Engineer: The target is the response regulator receiver protein from Spirochaeta thermophila.

Target sequence: MRVLVVEDEFLSREKLSAFFSRYGAVDSAPSGQKARVLFERAIEEGLPYDCISVDLHLPDEDGLSLLASFIRREQEIGGGWFSKKLVISGDTQRNVVESAVRTGCDAYIAKPIRFKVLEERMRLIFR

Starting minibinder: MSEEEERRAIERFARELKADRGEDPSEITEEEVEKVKEQLRLIRKVLNGDDSEEILDEADNVFD

Analyst: All structures and binding outcomes here are predictions from modeled interfaces, not measurements.

Engineer: The first design changes the binder by L40→Y + I43→Y + D51→E + D57→E. How does it fare?

Analyst: L40 and I43 sit in helix 2, D51 in a loop and D57 in helix 3. Their contacts are unknown because the start has no reliable pose. The design is predicted to bind more weakly and also lacks a dependable placement, so contacts offer no explanation. The start remains the incumbent, the best so far, on which each new design is built.

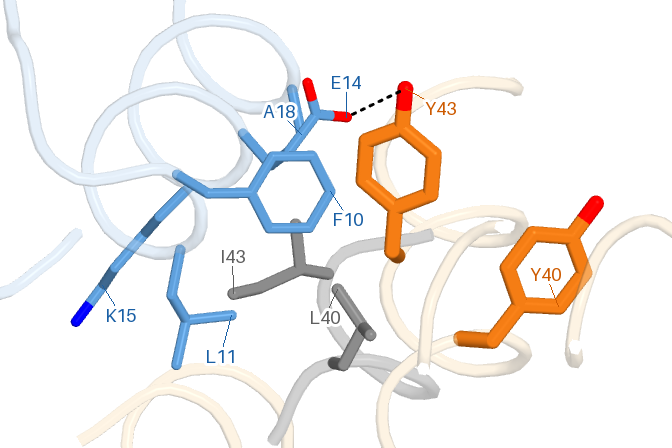
Binder changes I43→Y and L40→Y with target F10, L11, E14, K15 and A18, showing old side chains in gray, new in orange and target residues in blue. Throughout, dashed lines are the polar contacts of just the one model drawn; only those that persist from model to model count as bonds in the text.

Engineer: What about F63→D?

Analyst: F63 lies in the binder's terminal loop, with no assignable partners. The change is computed to be unfavorable. It trades an aromatic ring for a negative charge, but the pose stays too uncertain to say why that matters.

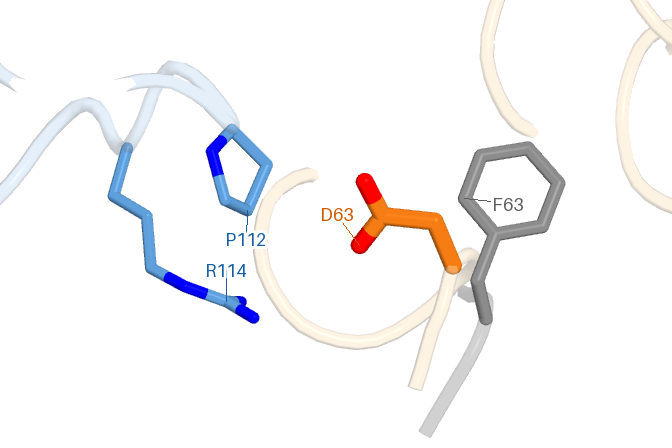
Binder change F63→D with target P112 and R114.

Engineer: And L56→M?

Analyst: L56 is in helix 3, its contacts likewise unknown. This design is predicted to bind far more tightly and becomes the incumbent. The binder now has a defined pose, with M56 against target F19, R22 and F115. Methionine is unbranched and more flexible than leucine, which may let it fit between the aromatic rings and the arginine's hydrocarbon stem.

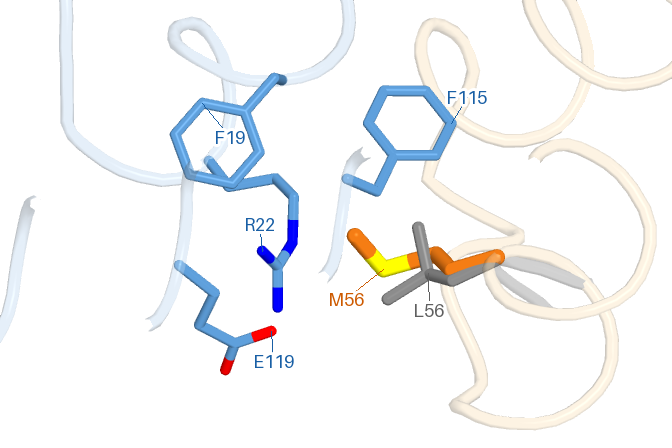
Binder change L56→M with target F19, R22, F115 and E119.

Engineer: With M56 in place, what does I10→F + L40→H + V46→A + A59→M do?

Analyst: I10 in helix 1 grazes target L11. In helix 2, L40 meets target F10, L11 and E14, and V46 meets target A18 and F115. A59 in helix 3 also rests on target F115. The combination is computed to be strongly unfavorable, and the pose becomes uncertain. A polar histidine and a shortened side chain at 46 could weaken hydrophobic packing, though no change is isolated.

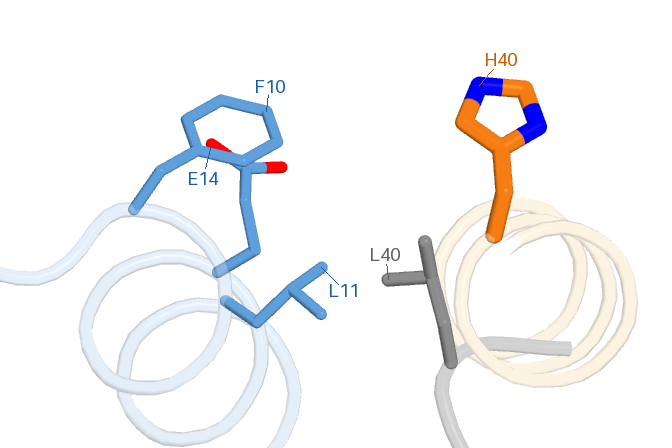
Binder change L40→H with target F10, L11 and E14.

Engineer: How does F13→Y + V46→I compare?

Analyst: F13 in helix 1 lies against target E9 and L11, and V46 against target A18 and F115. The pair is predicted to bind much more weakly. Y13 keeps target L11 and hydrogen-bonds to target K15, while I46 keeps valine's partners. Binder R12 picks up target E9, and binder L17 and D20 reach target P112, but V36 loses target L11 and L40 loses target E14. The added bulk may shift the binder into a poorer fit.

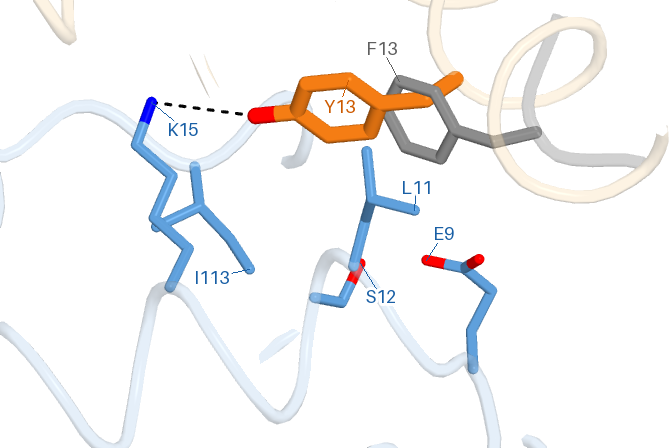
Binder change F13→Y with target E9, L11, S12, K15 and I113.

Engineer: Next is A9→K + Q39→R + I43→V + R44→I.

Analyst: A9 in helix 1 sits against target F10. Along helix 2, Q39 brushes target L11 and K15, I43 contacts target E14 and K15, and R44 skims target F10 and E14. This set is computed to be highly unfavorable, leaving no trustworthy pose. Lysine might crowd target F10, or arginine repel target K15, but the effects cannot be separated.

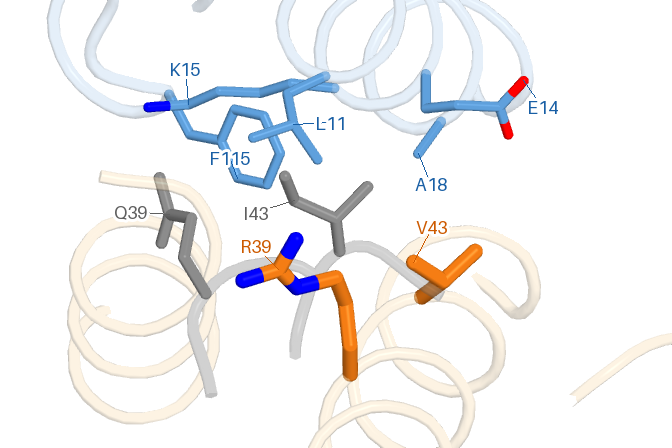
Binder changes I43→V and Q39→R with target L11, E14, K15, A18 and F115.

Engineer: What happens with R44→L + L47→M?

Analyst: R44 lightly touches target F10 and E14, and L47, a turn further along helix 2, rests on target A18. The design is predicted to bind far more weakly and cannot be placed reliably. Removing a positive charge near target E14 is one possible cause.

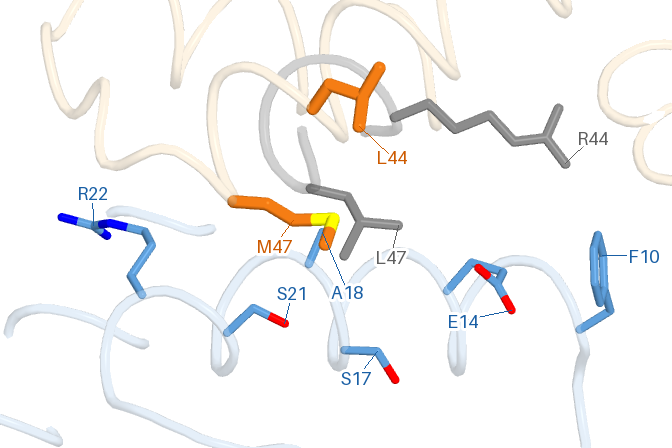
Binder changes L47→M and R44→L with target F10, E14, S17, A18, S21 and R22.

Engineer: And V36→A + V46→I?

Analyst: V36 in helix 2 contacts target L11, while V46 contacts target A18 and F115. Together the changes are computed to be very unfavorable, with no settled pose. Both designs containing I46 fare badly, suggesting limited room there, although neither tests it alone.

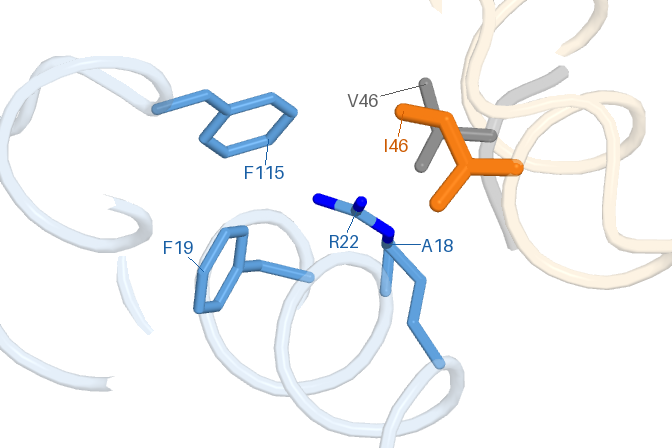
Binder change V46→I with target A18, F19, R22 and F115.

Engineer: What does F63→D do on the current incumbent?

Analyst: Here F63 has no consistent contact with the target. The design is predicted to bind much more weakly, and its placement becomes unreliable. Direct contacts do not explain this. The ring may support the binder's own fold, which would fit both results for this change.

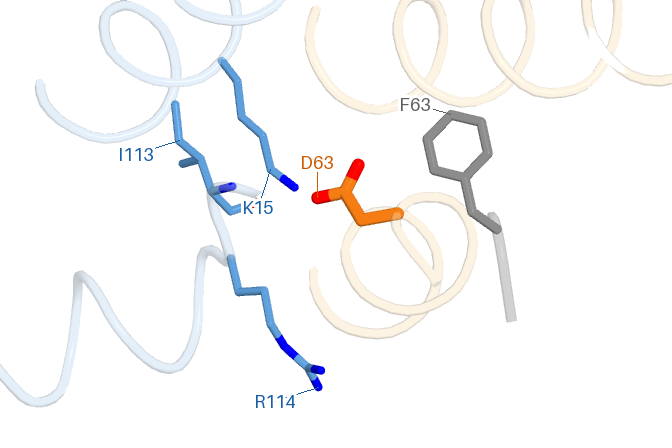
Binder change F63→D, overlaid on the earlier design's pose, with target K15, I113 and R114.

Engineer: How about F13→Y + R44→A + D57→N + A59→S?

Analyst: F13 meets target E9 and L11, and A59 meets target F115. R44 only grazes target F10 and E14, as D57 does target K116. The result is computed to be strongly unfavorable, and no dependable pose emerges. A polar serine may suit target F115 poorly, but any of the four could contribute.

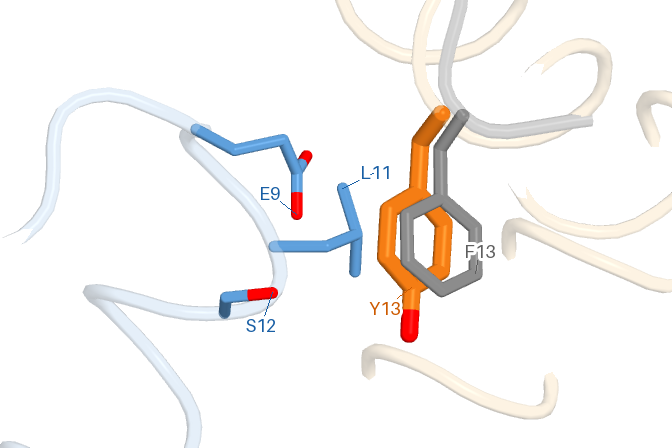
Binder change F13→Y, overlaid on the earlier design's pose, with target E9, L11 and S12.

Engineer: And F13→Y by itself?

Analyst: The original ring lies against target E9 and L11. With tyrosine, the binder is predicted to bind more weakly. Y13 keeps both partners, but binder E16 now sits close to target E9. Repulsion between those two acids is a plausible reason.

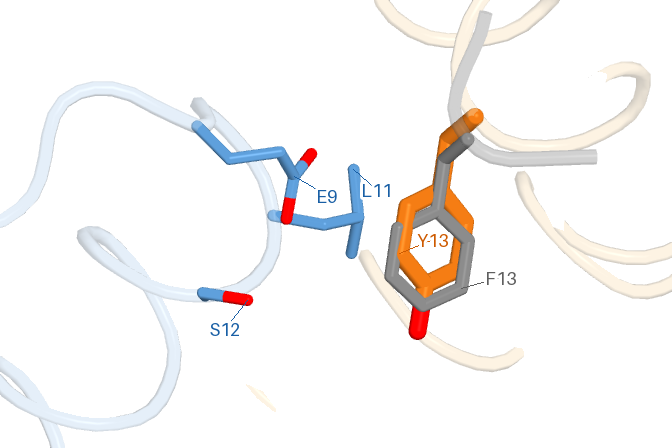
Binder change F13→Y with target E9, L11 and S12.

Engineer: What comes of E6→Y + A9→L + R44→E + A59→N?

Analyst: E6 in helix 1 brushes target F10, and R44 brushes target F10 and E14. A9 and A59 sit against target F10 and F115, respectively. This design is predicted to bind far more weakly, with an unresolved pose. Enlarging both alanines could crowd those rings, and binder E44 could repel target E14.

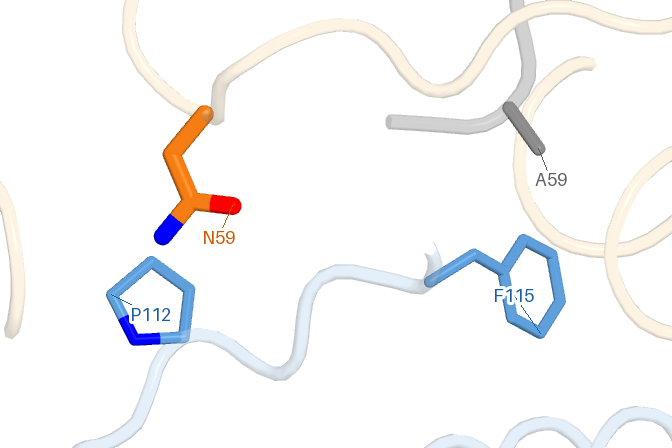
Binder change A59→N, overlaid on the earlier design's pose, with target P112 and F115.

Engineer: Next is F13→Y + E16→M + D20→Y + L47→K.

Analyst: In helix 1, F13 contacts target E9 and L11, E16 grazes target E9, and D20 has no regular partner. L47 rests on target A18. The design is predicted to bind more tightly, so all four changes enter the incumbent.

Y13 retains its partners, M16 packs against target E9, and Y20 covers target G90, K111 and P112. K47 keeps target A18 and adds a salt bridge to target E14. Binder L17 gains target P112, while L40 loses target E14. Replacing E16 may relieve the repulsion suspected with Y13 alone, and the new packing and charge pair may help, but the credit belongs to the set.

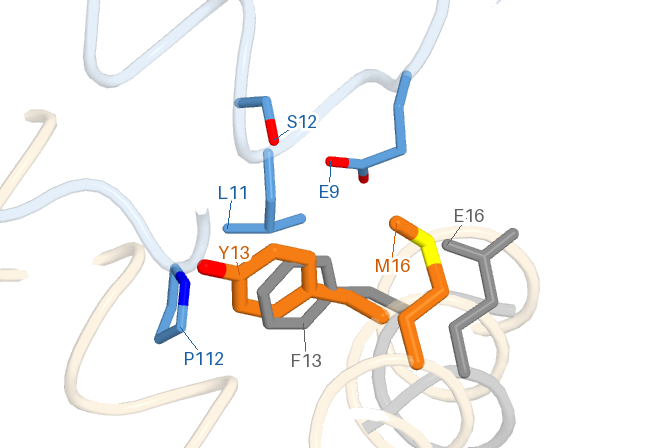
Binder changes F13→Y and E16→M with target E9, L11, S12 and P112.

Engineer: What does D60→M do?

Analyst: D60 in helix 3 forms a salt bridge with target K15, lies against target R114 and F115, and hydrogen-bonds to the backbone of target F115 and K116. Replacing it is computed to be highly unfavorable. M60 touches target F115 and K116 but cannot reproduce those polar bonds, probably the main cost. Binder F63 gains target K15 and F115, while binder L17, V46 and D51 lose packing against target P112, F115 and R22, respectively.

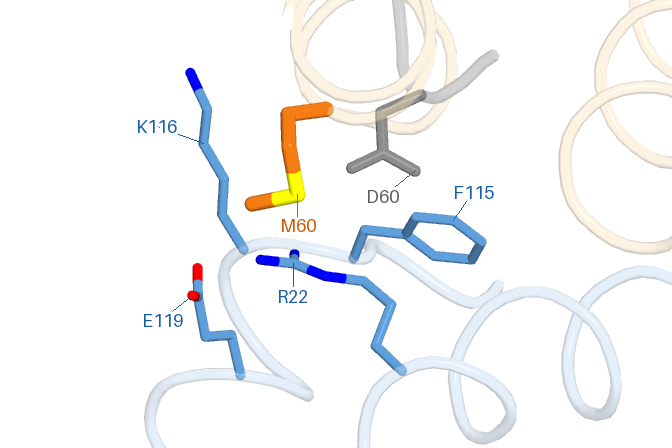
Binder change D60→M, with the old binder overlaid on the new pose, beside target R22, F115, K116 and E119.

Engineer: How does Y20→Q fare?

Analyst: Y20 covers target G90, K111 and P112. The design is predicted to bind about as tightly, and the incumbent keeps Y20. Q20 only skims those partners. I43 gains target F115, M16 loses target E9, and D60 loses its salt bridge to target K15. The contacts do not readily explain the tie, but it suggests that neither the ring nor that salt bridge is essential.

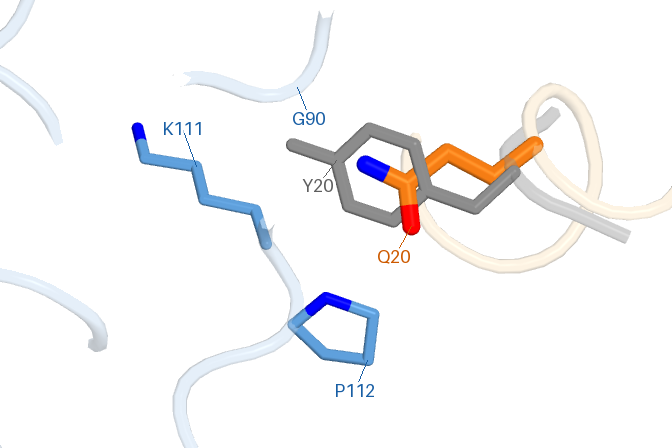
Binder change Y20→Q with target G90, K111 and P112.

Engineer: And E27→T + Q39→L?

Analyst: E27 is in a loop with no persistent target contact, and Q39 just brushes target K15. The pair is computed to be favorable and is carried forward. T27 still has no steady partner, L39 still only brushes target K15, and V36 loses target L11, so contacts do not account for the gain. Leucine might stabilize helix 2, or the reduced negative charge might help.

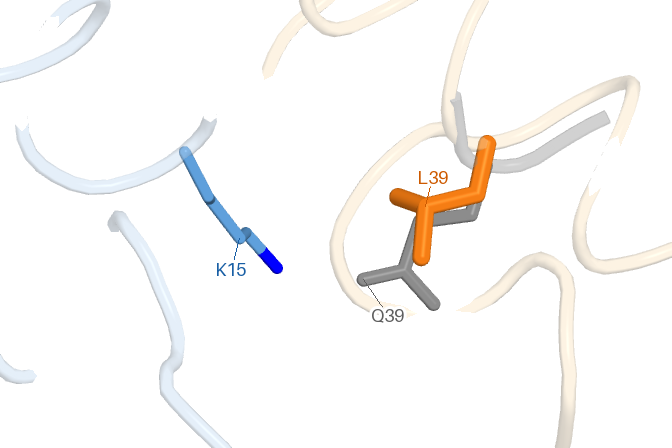
Binder change Q39→L with target K15.

Engineer: What about L17→A + L39→W?

Analyst: L17 in helix 1 rests on target P112, and L39 lightly touches target K15. This design is predicted to bind much more weakly. A17 loses its contact, while W39 presses against target L11 and K15, and I43 gains target F115. Binder A9, Y13 and Y20 lose target F10, E9 and G90, respectively. Helix 1 seems to loosen, whether from the missing leucine, the bulky tryptophan or both.

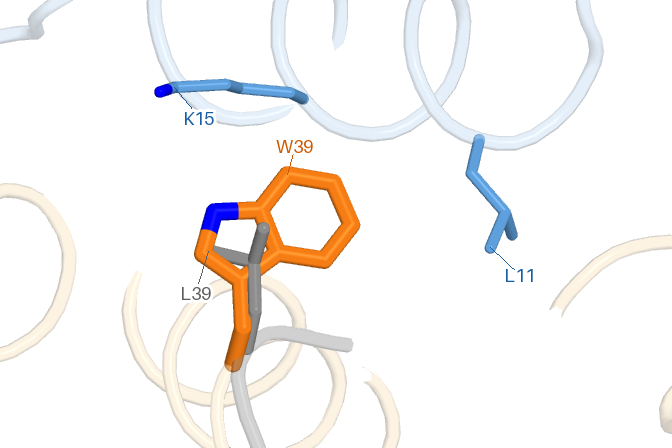
Binder change L39→W with target L11 and K15.

Engineer: How does D51→L compare?

Analyst: Loop residue D51 lies against target R22 and forms a salt bridge with it. The change is computed to be unfavorable. L51 keeps the packing but loses the charge pairing, the likely cause. Binder L40 also loses target L11, and M56 loses target F19.

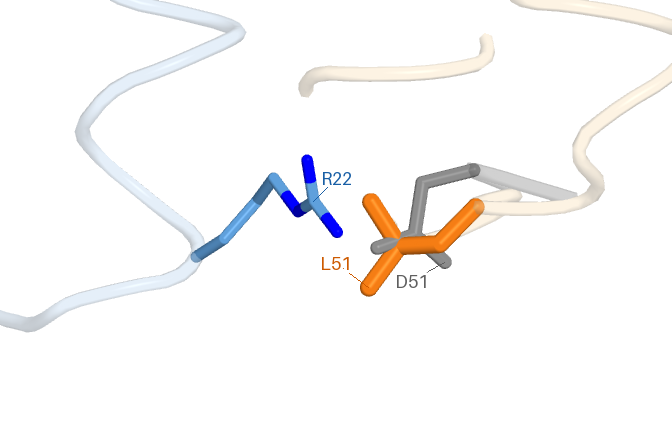
Binder change D51→L with target R22.

Engineer: Which design is best overall?

Analyst: The incumbent carrying F13→Y + E16→M + D20→Y + E27→T + Q39→L + L47→K + L56→M. It is predicted to bind far more tightly than the start, with a confidently modeled interface.

Final sequence: MSEEEERRAIERYARMLKAYRGEDPSTITEEEVEKVKELLRLIRKVKNGDDSEEIMDEADNVFD

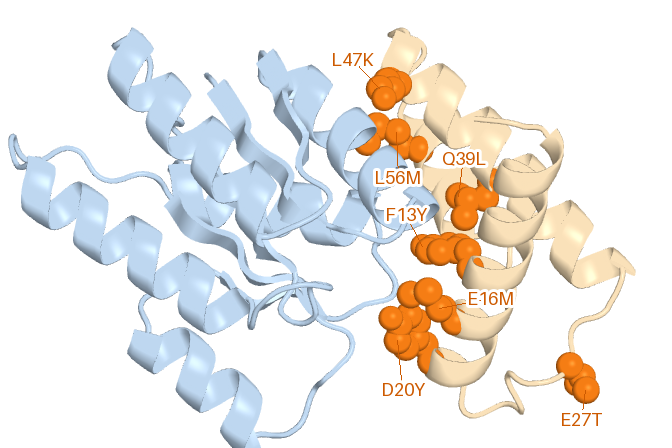
The whole final complex, with the target pale blue, the binder pale orange and side chains that differ from the start as orange spheres.

Engineer: What does this target want from a binder?

Analyst: The predictions favor hydrophobic packing around target F19 and F115. Flexible methionine at binder position 56 gives the clearest single gain, with compact V46 and A59 also meeting target F115. Binder A9, Y13 and L40 cover target F10 and L11, I43 lies along target E14 and K15, and L17 and Y20 reach target P112, although glutamine serves about equally at 20.

They also favor well-placed charges: aspartate at 60 for the backbone of target F115 and K116, and aspartate at 51 for target R22. Lysine at 47 beside target E14 and uncharged methionine at 16 beside target E9 are supported only as part of a group.

The predictions argue against making D51 or D60 hydrophobic, introducing Y13 while E16 remains, or replacing F63 with aspartate. More tentatively, since the evidence comes from combined changes, they disfavor enlarging A9, V46 or A59, removing R44, and trimming L17 while putting tryptophan at 39.